Scientist: The target is the type II toxin-antitoxin system HicB family antitoxin from Conchiformibius steedae.

Target sequence: MDTELNIMMHHPADYTISIKREVIEGELVFVARVAELPDLEDYGSDYREAYELICETIELSQAAFIQQDNIFPMPQKYTQAKPQAAQLDYALT

Starting minibinder: SPSALRRLLRALSGASFRGFFPVIREIRRRVRAAAERDDPDGDEELRELKALLFEALRQFRERIARRRAAQQ

Structure prediction before any mutation:
């Protein structure tokens, strides 16, 4: 049970990815970050490259965590109550 | 080799970000190649290369944070 759940990978696009254009040390850099994974950061020459790279890094991080039997953080969208959960709670109460 | 890439990464610690990207891309390329191999040697190399990649990204993230703080 738990091993199968640890093997399940989440699509990188389900994570909250932000990309900011910055000038760092005279270089134009597009910095990609992941809200759920604050230690992950990637750098591209444009928005598309930064997005592609951070997605690859998420995949690699998941694979590494699974290989070590560690739990990989879930996308935030999966940790929030459904839009109807508040109404359902009233109905069940 | 992982050792050669590690030495290159250490040499880049004071360099511009222009030199950073080729090294990271090469590490990623080797990670992909190691992941496609189905043998114990590939598995060990993959672990080492992933660790190197994550360390490189951490070092550069800290560098960017220091530069932003210095601009205050």
């Amino acid at each position: 049970m738990d091993t199968e759940l640890n093997i399940m990978m989440h699509h990188p696009a389900d994570y909250t990815i932000s990309i900011k254009r910055e000038v760092i040390e005279g270089e134009l850099v597009f910095v990609a970050r992941v809200a759920e994974l604050p230690d992950l950061e990637d750098y591209g020459s444009d928005y598309r490259e930064a997005y592609e790279l951070i997605c690859e890094t998420i995949e690699l991080s998941q694979a590494a965590f699974i290989q070590q039997d560690n739990i990989f953080p879930m996308p935030q969208k999966y940790t929030q109550a459904k839009p109807q959960a508040a109404q359902l709670d009233y109905a069940l109460t | 080799s992982p050792s050669a890439l590690r030495r290159l990464l250490r040499a880049l610690s004071g360099a511009s970000f222009r030199g950073f990207f080729p090294v990271i891309r090469e590490i990623r390329r080797r990670v992909r190649a190691a992941a496609e191999r189905d043998d114990p040697d590939g598995d060990e190399e993959l672990r080492e290369l992933k660790a190197l990649l994550f360390e490189a990204l951490r070092q550069f993230r800290e560098r960017i944070a220091r530069r932003r703080a210095a601009q205050q």

Colleague: Every structure and binding effect we discuss is a computational prediction, not a measurement.

Scientist: The first design changes the binder's arginine 18 to histidine. Arg18, in helix 2, lies against target Glu27 and forms a salt bridge with it. What happens?

Colleague: The substitution is computed to be unfavorable, and the binder's placement becomes uncertain. Histidine is shorter and mostly uncharged, so it probably cannot maintain that salt bridge.

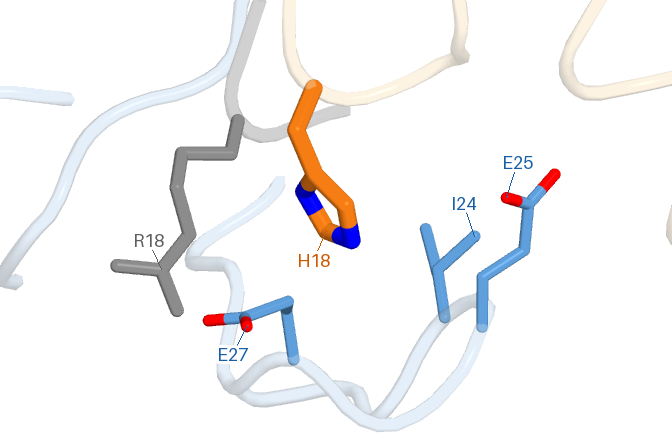
Arginine 18 to histidine, with the old side chain in gray, the new one in orange, and target Ile24, Glu25 and Glu27 in blue. Only one of the repeated predictions is pictured each time, with dashes for its possible hydrogen bonds; the text follows the consensus of the predictions, so the two can differ.

Scientist: What about alanine 69 to arginine? Binder Ala69 is in helix 3 and has no regular contact with the target.

Colleague: That is computed to be neutral. The arginine finds no lasting partner either, which suggests that extra positive charge does little unless it reaches one of the target's acidic groups.

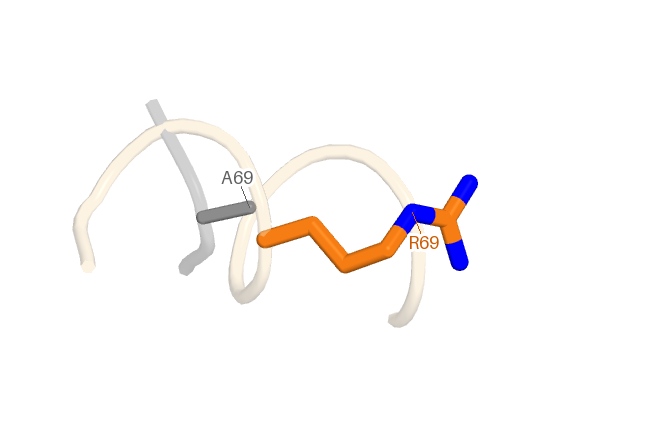
Alanine 69 to arginine, with no target residue near enough to draw.

Scientist: Binder Phe54, in helix 3, rests against target Leu60 and Ser61. How does phenylalanine 54 to leucine fare?

Colleague: It is computed to be unfavorable, with no dependable binding arrangement. Leucine is still hydrophobic, but may be too small to cover this patch of target helix as the ring does.

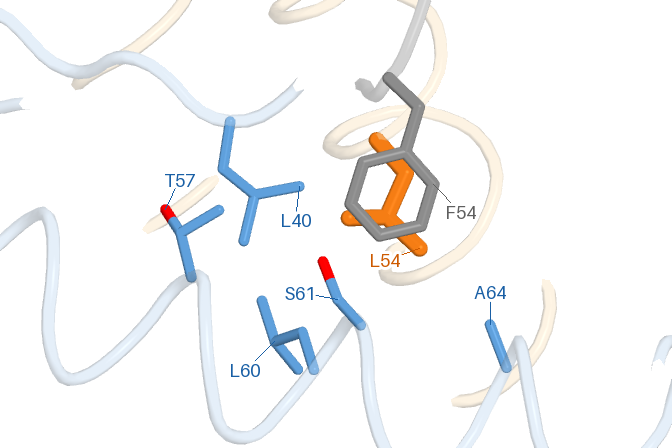
Phenylalanine 54 to leucine, beside target Leu40, Thr57, Leu60, Ser61 and Ala64.

Scientist: Next is phenylalanine 17 to alanine, in binder helix 2. The ring sits against target Ile24 and Glu25.

Colleague: The computed effect is about nil. Ala17 makes a backbone hydrogen bond to target Glu25 and touches Glu27, while binder Ile64 loses contact with target Tyr43. The new contacts may offset the losses. We keep phenylalanine.

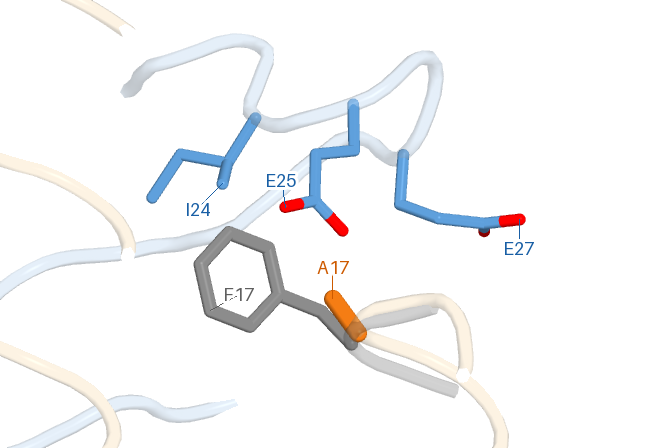
Phenylalanine 17 to alanine, with target Ile24, Glu25 and Glu27.

Scientist: And arginine 67 to glutamine? Binder Arg67, late in helix 3, leans on target Glu25 and makes a salt bridge with it.

Colleague: This is computed to be neither favorable nor unfavorable, so it isn't adopted. Gln67 touches target Ile24 and Glu25 and hydrogen bonds to the backbone of Glu25. The salt bridge seems dispensable, perhaps because binder Arg63 also pairs with that glutamate.

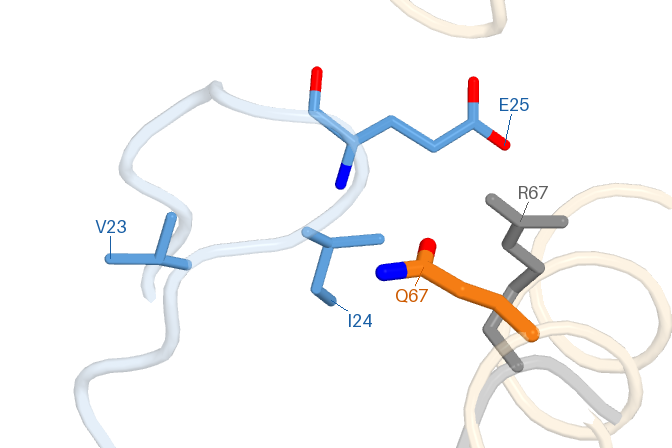
Arginine 67 to glutamine, near target Val23, Ile24 and Glu25.

Scientist: Binder Leu57, in helix 3, only grazes target Glu41, Asp42, Tyr43 and Thr57. What does leucine 57 to methionine do?

Colleague: The design is computed to be unfavorable, and how it docks is unclear. Such light contacts don't explain that well. Possibly the branched leucine supports neighboring interface side chains better than flexible methionine can.

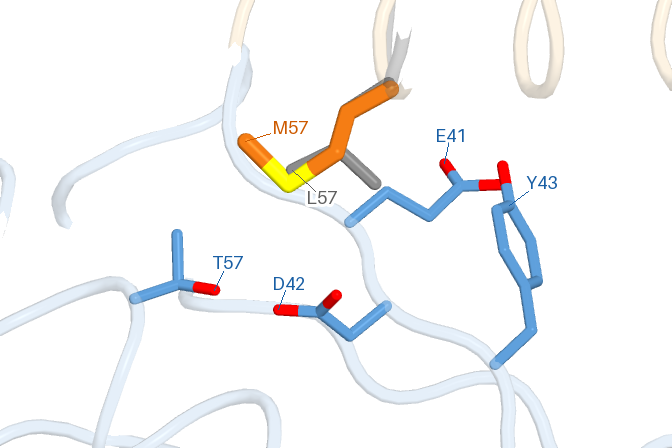
Leucine 57 to methionine, with target Glu41, Asp42, Tyr43 and Thr57.

Scientist: Take alanine 15 to valine, in a binder loop. The alanine just brushes target Glu25.

Colleague: It is computed to make little difference. Val15 has no persistent target contact, so the original light touch probably contributes little.

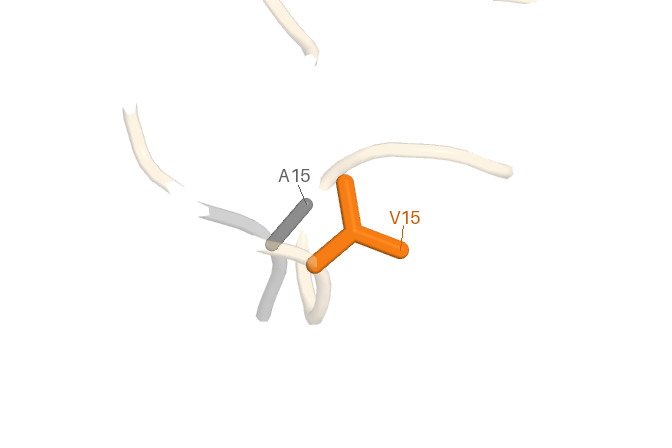
Alanine 15 to valine, with no target residue within drawing range.

Scientist: How about leucine 53 to tryptophan? The binder's Leu53 is in helix 3, in faint contact with target Leu60.

Colleague: Tryptophan there is computed to be unfavorable, leaving the binder without a well-defined position. Its bulky rings may crowd the target helix or disturb the binder's own packing.

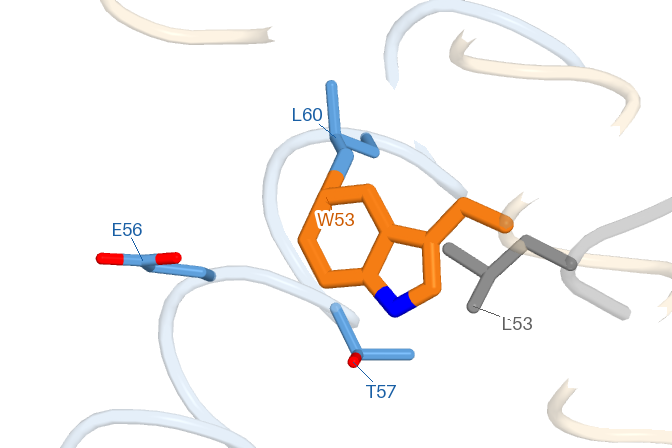
Leucine 53 to tryptophan, near target Glu56, Thr57 and Leu60.

Scientist: Now phenylalanine 54 to histidine, again at the binder ring that meets target Leu60 and Ser61.

Colleague: That is computed to be unfavorable, and no reliable arrangement emerges. Leucine keeps the hydrophobicity and histidine keeps a ring, yet neither substitutes. I infer that the site prefers a side chain that is both large and nonpolar.

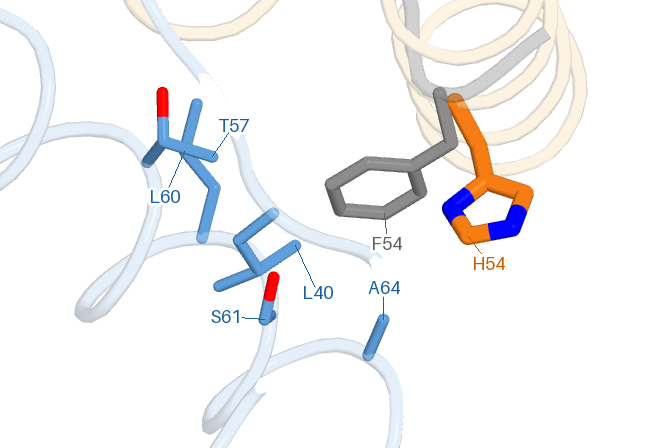
Phenylalanine 54 to histidine, with the variant overlaid on the earlier design's pose, beside target Leu40, Thr57, Leu60, Ser61 and Ala64.

Scientist: What comes of leucine 12 to valine? Binder Leu12 sits in a loop and doesn't consistently touch the target.

Colleague: This one is computed to be favorable, and becomes the best design so far. Val12 doesn't engage the target either, so contacts offer no explanation. The smaller side chain might alter how the loop settles within the binder.

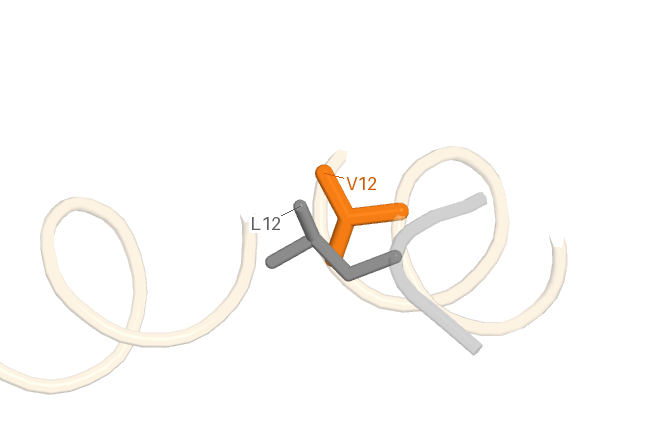
Leucine 12 to valine, with no target residue close enough to show.

Scientist: With Val12 in place, the next substitution is arginine 67 to alanine. That is the binder arginine that touches target Glu25 and pairs with its charge.

Colleague: Alanine is computed to be favorable and is carried forward. Ala67 still touches target Glu25. Elsewhere, binder Phe17 gains contact with target Val29, and binder Arg68 gains a salt bridge with target Glu41. Since glutamine was neutral in the starting design, removing the charge may not be the whole story. A small, helix-favoring residue may let its neighbors fit better.

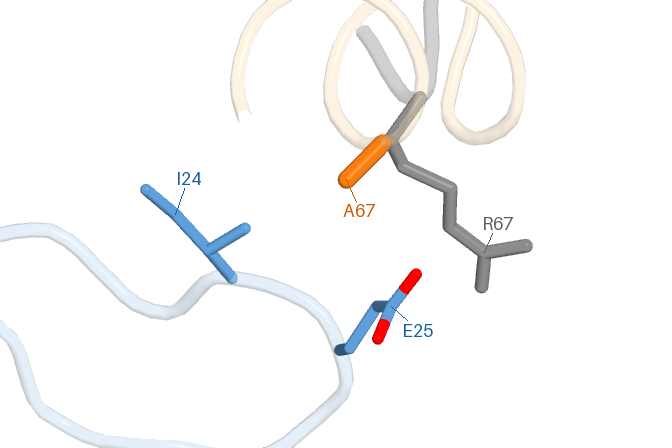
Arginine 67 to alanine, with target Ile24 and Glu25.

Scientist: On top of those, what about glycine 42 to alanine? Binder Gly42 is in helix 3, without a stable target contact.

Colleague: The effect is computed to be strongly favorable, making this the best design so far. Ala42 also stays off the target, but binder Arg61 moves its hydrogen bond from the backbone of target Asp39 to that of Glu41. Alanine favors a helix much more than glycine does, so it plausibly steadies helix 3, which carries much of the interface.

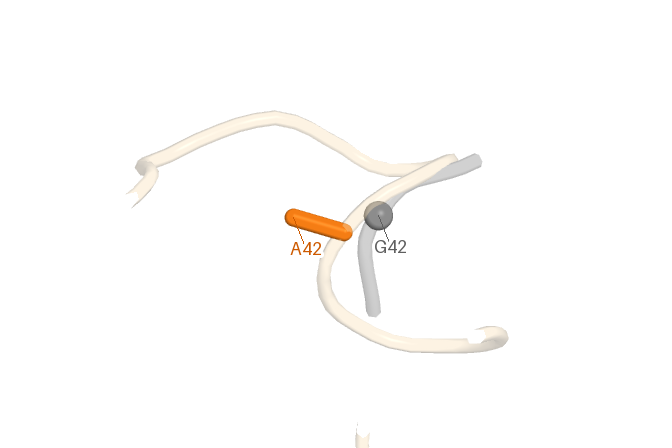
Glycine 42 to alanine, with no target residue near enough to appear.

Scientist: Binder Arg28, in helix 2, forms salt bridges with target Asp42 and Glu56, lies against target Leu53 and hydrogen bonds to Thr57. What happens with arginine 28 to lysine?

Colleague: It is computed to be strongly unfavorable. Lys28 keeps the salt bridges and the Thr57 hydrogen bond, bonds to the backbone of target Leu53, and touches target Glu56, Thr57 and Leu60. But the binder shifts. Its Arg32 picks up target Glu59 and Leu60, while its Lys50 and Phe54 leave Leu60 and its Arg61 loses the Glu41 backbone bond. Arginine's broad, flat end probably holds these partners in a geometry that lysine cannot reproduce with charge alone.

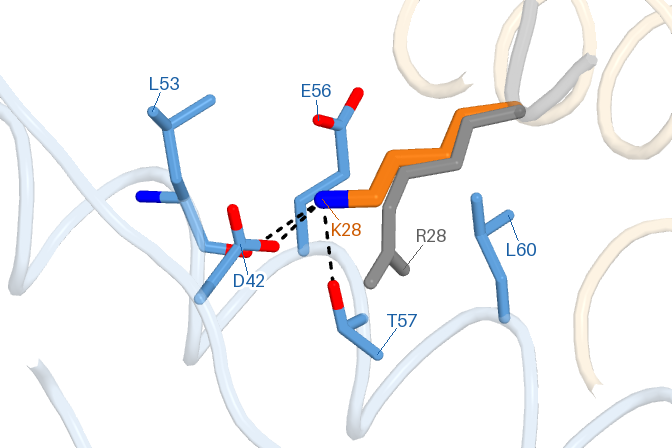
Arginine 28 to lysine, with the old binder overlaid on the new pose, beside target Asp42, Leu53, Glu56, Thr57 and Leu60.

Scientist: Then isoleucine 64 to leucine, in binder helix 3. Ile64 nestles against target Ile24 and Tyr43.

Colleague: The swap is computed to be unfavorable. Leu64 touches the same residues, but binder Lys50 leaves target Leu60, and binder Arg61 trades its Glu41 backbone bond and its packing against target Tyr43 for a backbone hydrogen bond with Tyr43. Moving the side chain's branch point may be enough to reseat the helix on the target's strands.

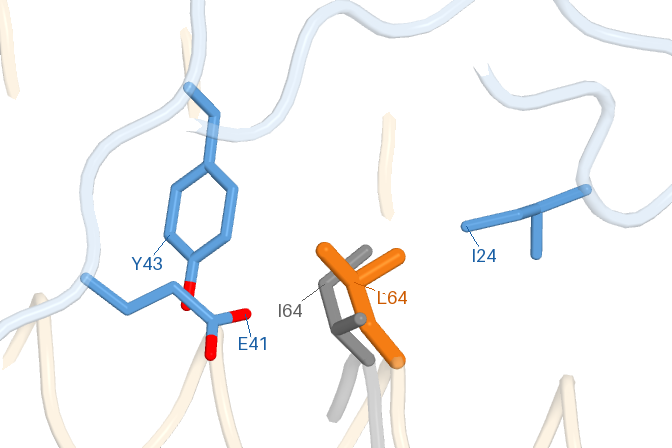
Isoleucine 64 to leucine, with target Ile24, Glu41 and Tyr43.

Scientist: And alanine 34 to serine? Binder Ala34, in helix 2, makes no sustained contact with the target.

Colleague: That design is computed to be very unfavorable. Ser34 doesn't engage the target either. Binder Phe21 gains target Val29, while binder Arg61 gives up the Glu41 backbone bond and its Tyr43 contact and returns to target Asp39. Serine is more polar and a poorer helix former, so it may loosen the binder, though the contacts don't establish a cause.

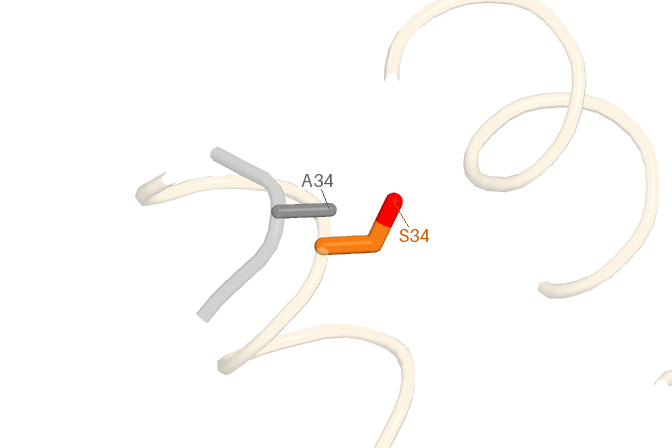
Alanine 34 to serine, with no target residue close enough to draw.

Scientist: What does phenylalanine 17 to alanine do in the best design so far? Here the binder's ring lies against target Ile24, Glu25, Glu27 and Val29.

Colleague: This time it is computed to be strongly unfavorable. Ala17 only skims target Glu25. Binder Arg68 loses its salt bridge with target Glu41, and binder Arg61 slips from Glu41 and Tyr43 toward target Pro38 and Asp39. The ring covers more of the target here than in the starting design, which may be why a once neutral substitution is now costly.

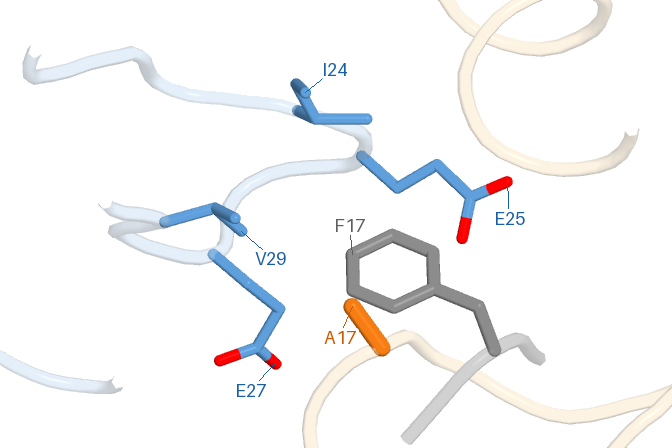
Phenylalanine 17 to alanine, with target Ile24, Glu25, Glu27 and Val29.

Scientist: Consider arginine 68 to asparagine. Binder Arg68, near the end of helix 3, forms salt bridges with target Glu22 and Glu41, and sits close to the positive charge of target Arg33.

Colleague: Asparagine is computed to be highly unfavorable. Asn68 has no lasting hold on the target, and binder Arg61 again moves from target Glu41 and Tyr43 to Asp39. Short and neutral, asparagine cannot span the glutamates, and those salt bridges evidently outweigh any repulsion from Arg33 in the prediction.

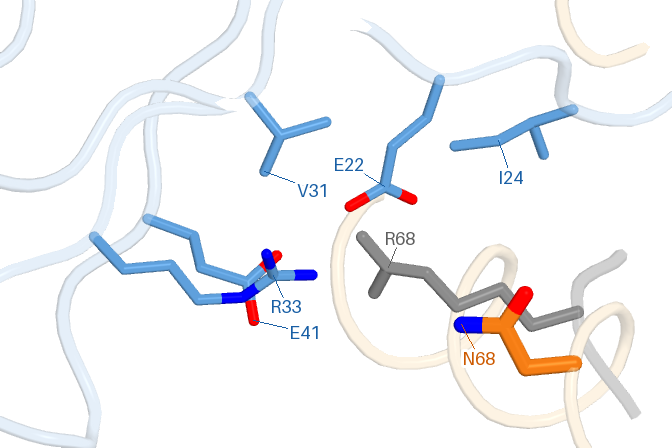
Arginine 68 to asparagine, with target Glu22, Ile24, Val31, Arg33 and Glu41.

Scientist: Which design is best overall?

Colleague: The one combining leucine 12 to valine, arginine 67 to alanine and glycine 42 to alanine. Together they are computed to be strongly favorable relative to the start, and the interface is predicted with confidence.

Final sequence: SPSALRRLLRAVSGASFRGFFPVIREIRRRVRAAAERDDPDADEELRELKALLFEALRQFRERIARARAAQQ

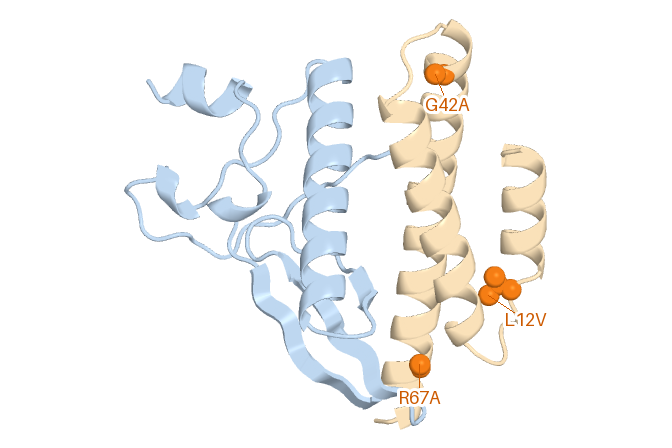
The whole final complex, with the target in pale blue, the binder in pale orange and the side chains that differ from the start as orange spheres.

Scientist: So what does this target want from a binder?

Colleague: The predictions favor arginines placed to meet its acidic surface: binder Arg18 at target Glu27, Arg28 between target Asp42 and Glu56, and Arg68 between target Glu22 and Glu41. Binder Arg25, Arg32, Arg61 and Arg63 also form salt bridges, though none is substituted here. Arg61's bond to the target's Glu41 backbone arrives with the largest gain and vanishes in every later setback, so it may mark a good fit.

They also favor well-fitted nonpolar side chains: binder Phe17 over target Ile24 and Val29, Phe54 on target Leu60, and Ile64 against target Ile24 and Tyr43, a tyrosine that binder Phe21 and Phe60 also touch. Elsewhere in the binder, they prefer valine at 12, alanine at 34, 42 and 67, and the existing leucines at 53 and 57.

The things to avoid are shortening the anchoring arginines, shrinking Phe17 or Phe54, adding bulk at binder position 53, and putting poor helix formers at 34 or 42. Even swaps as mild as arginine to lysine or isoleucine to leucine are predicted to weaken binding where the fit is close.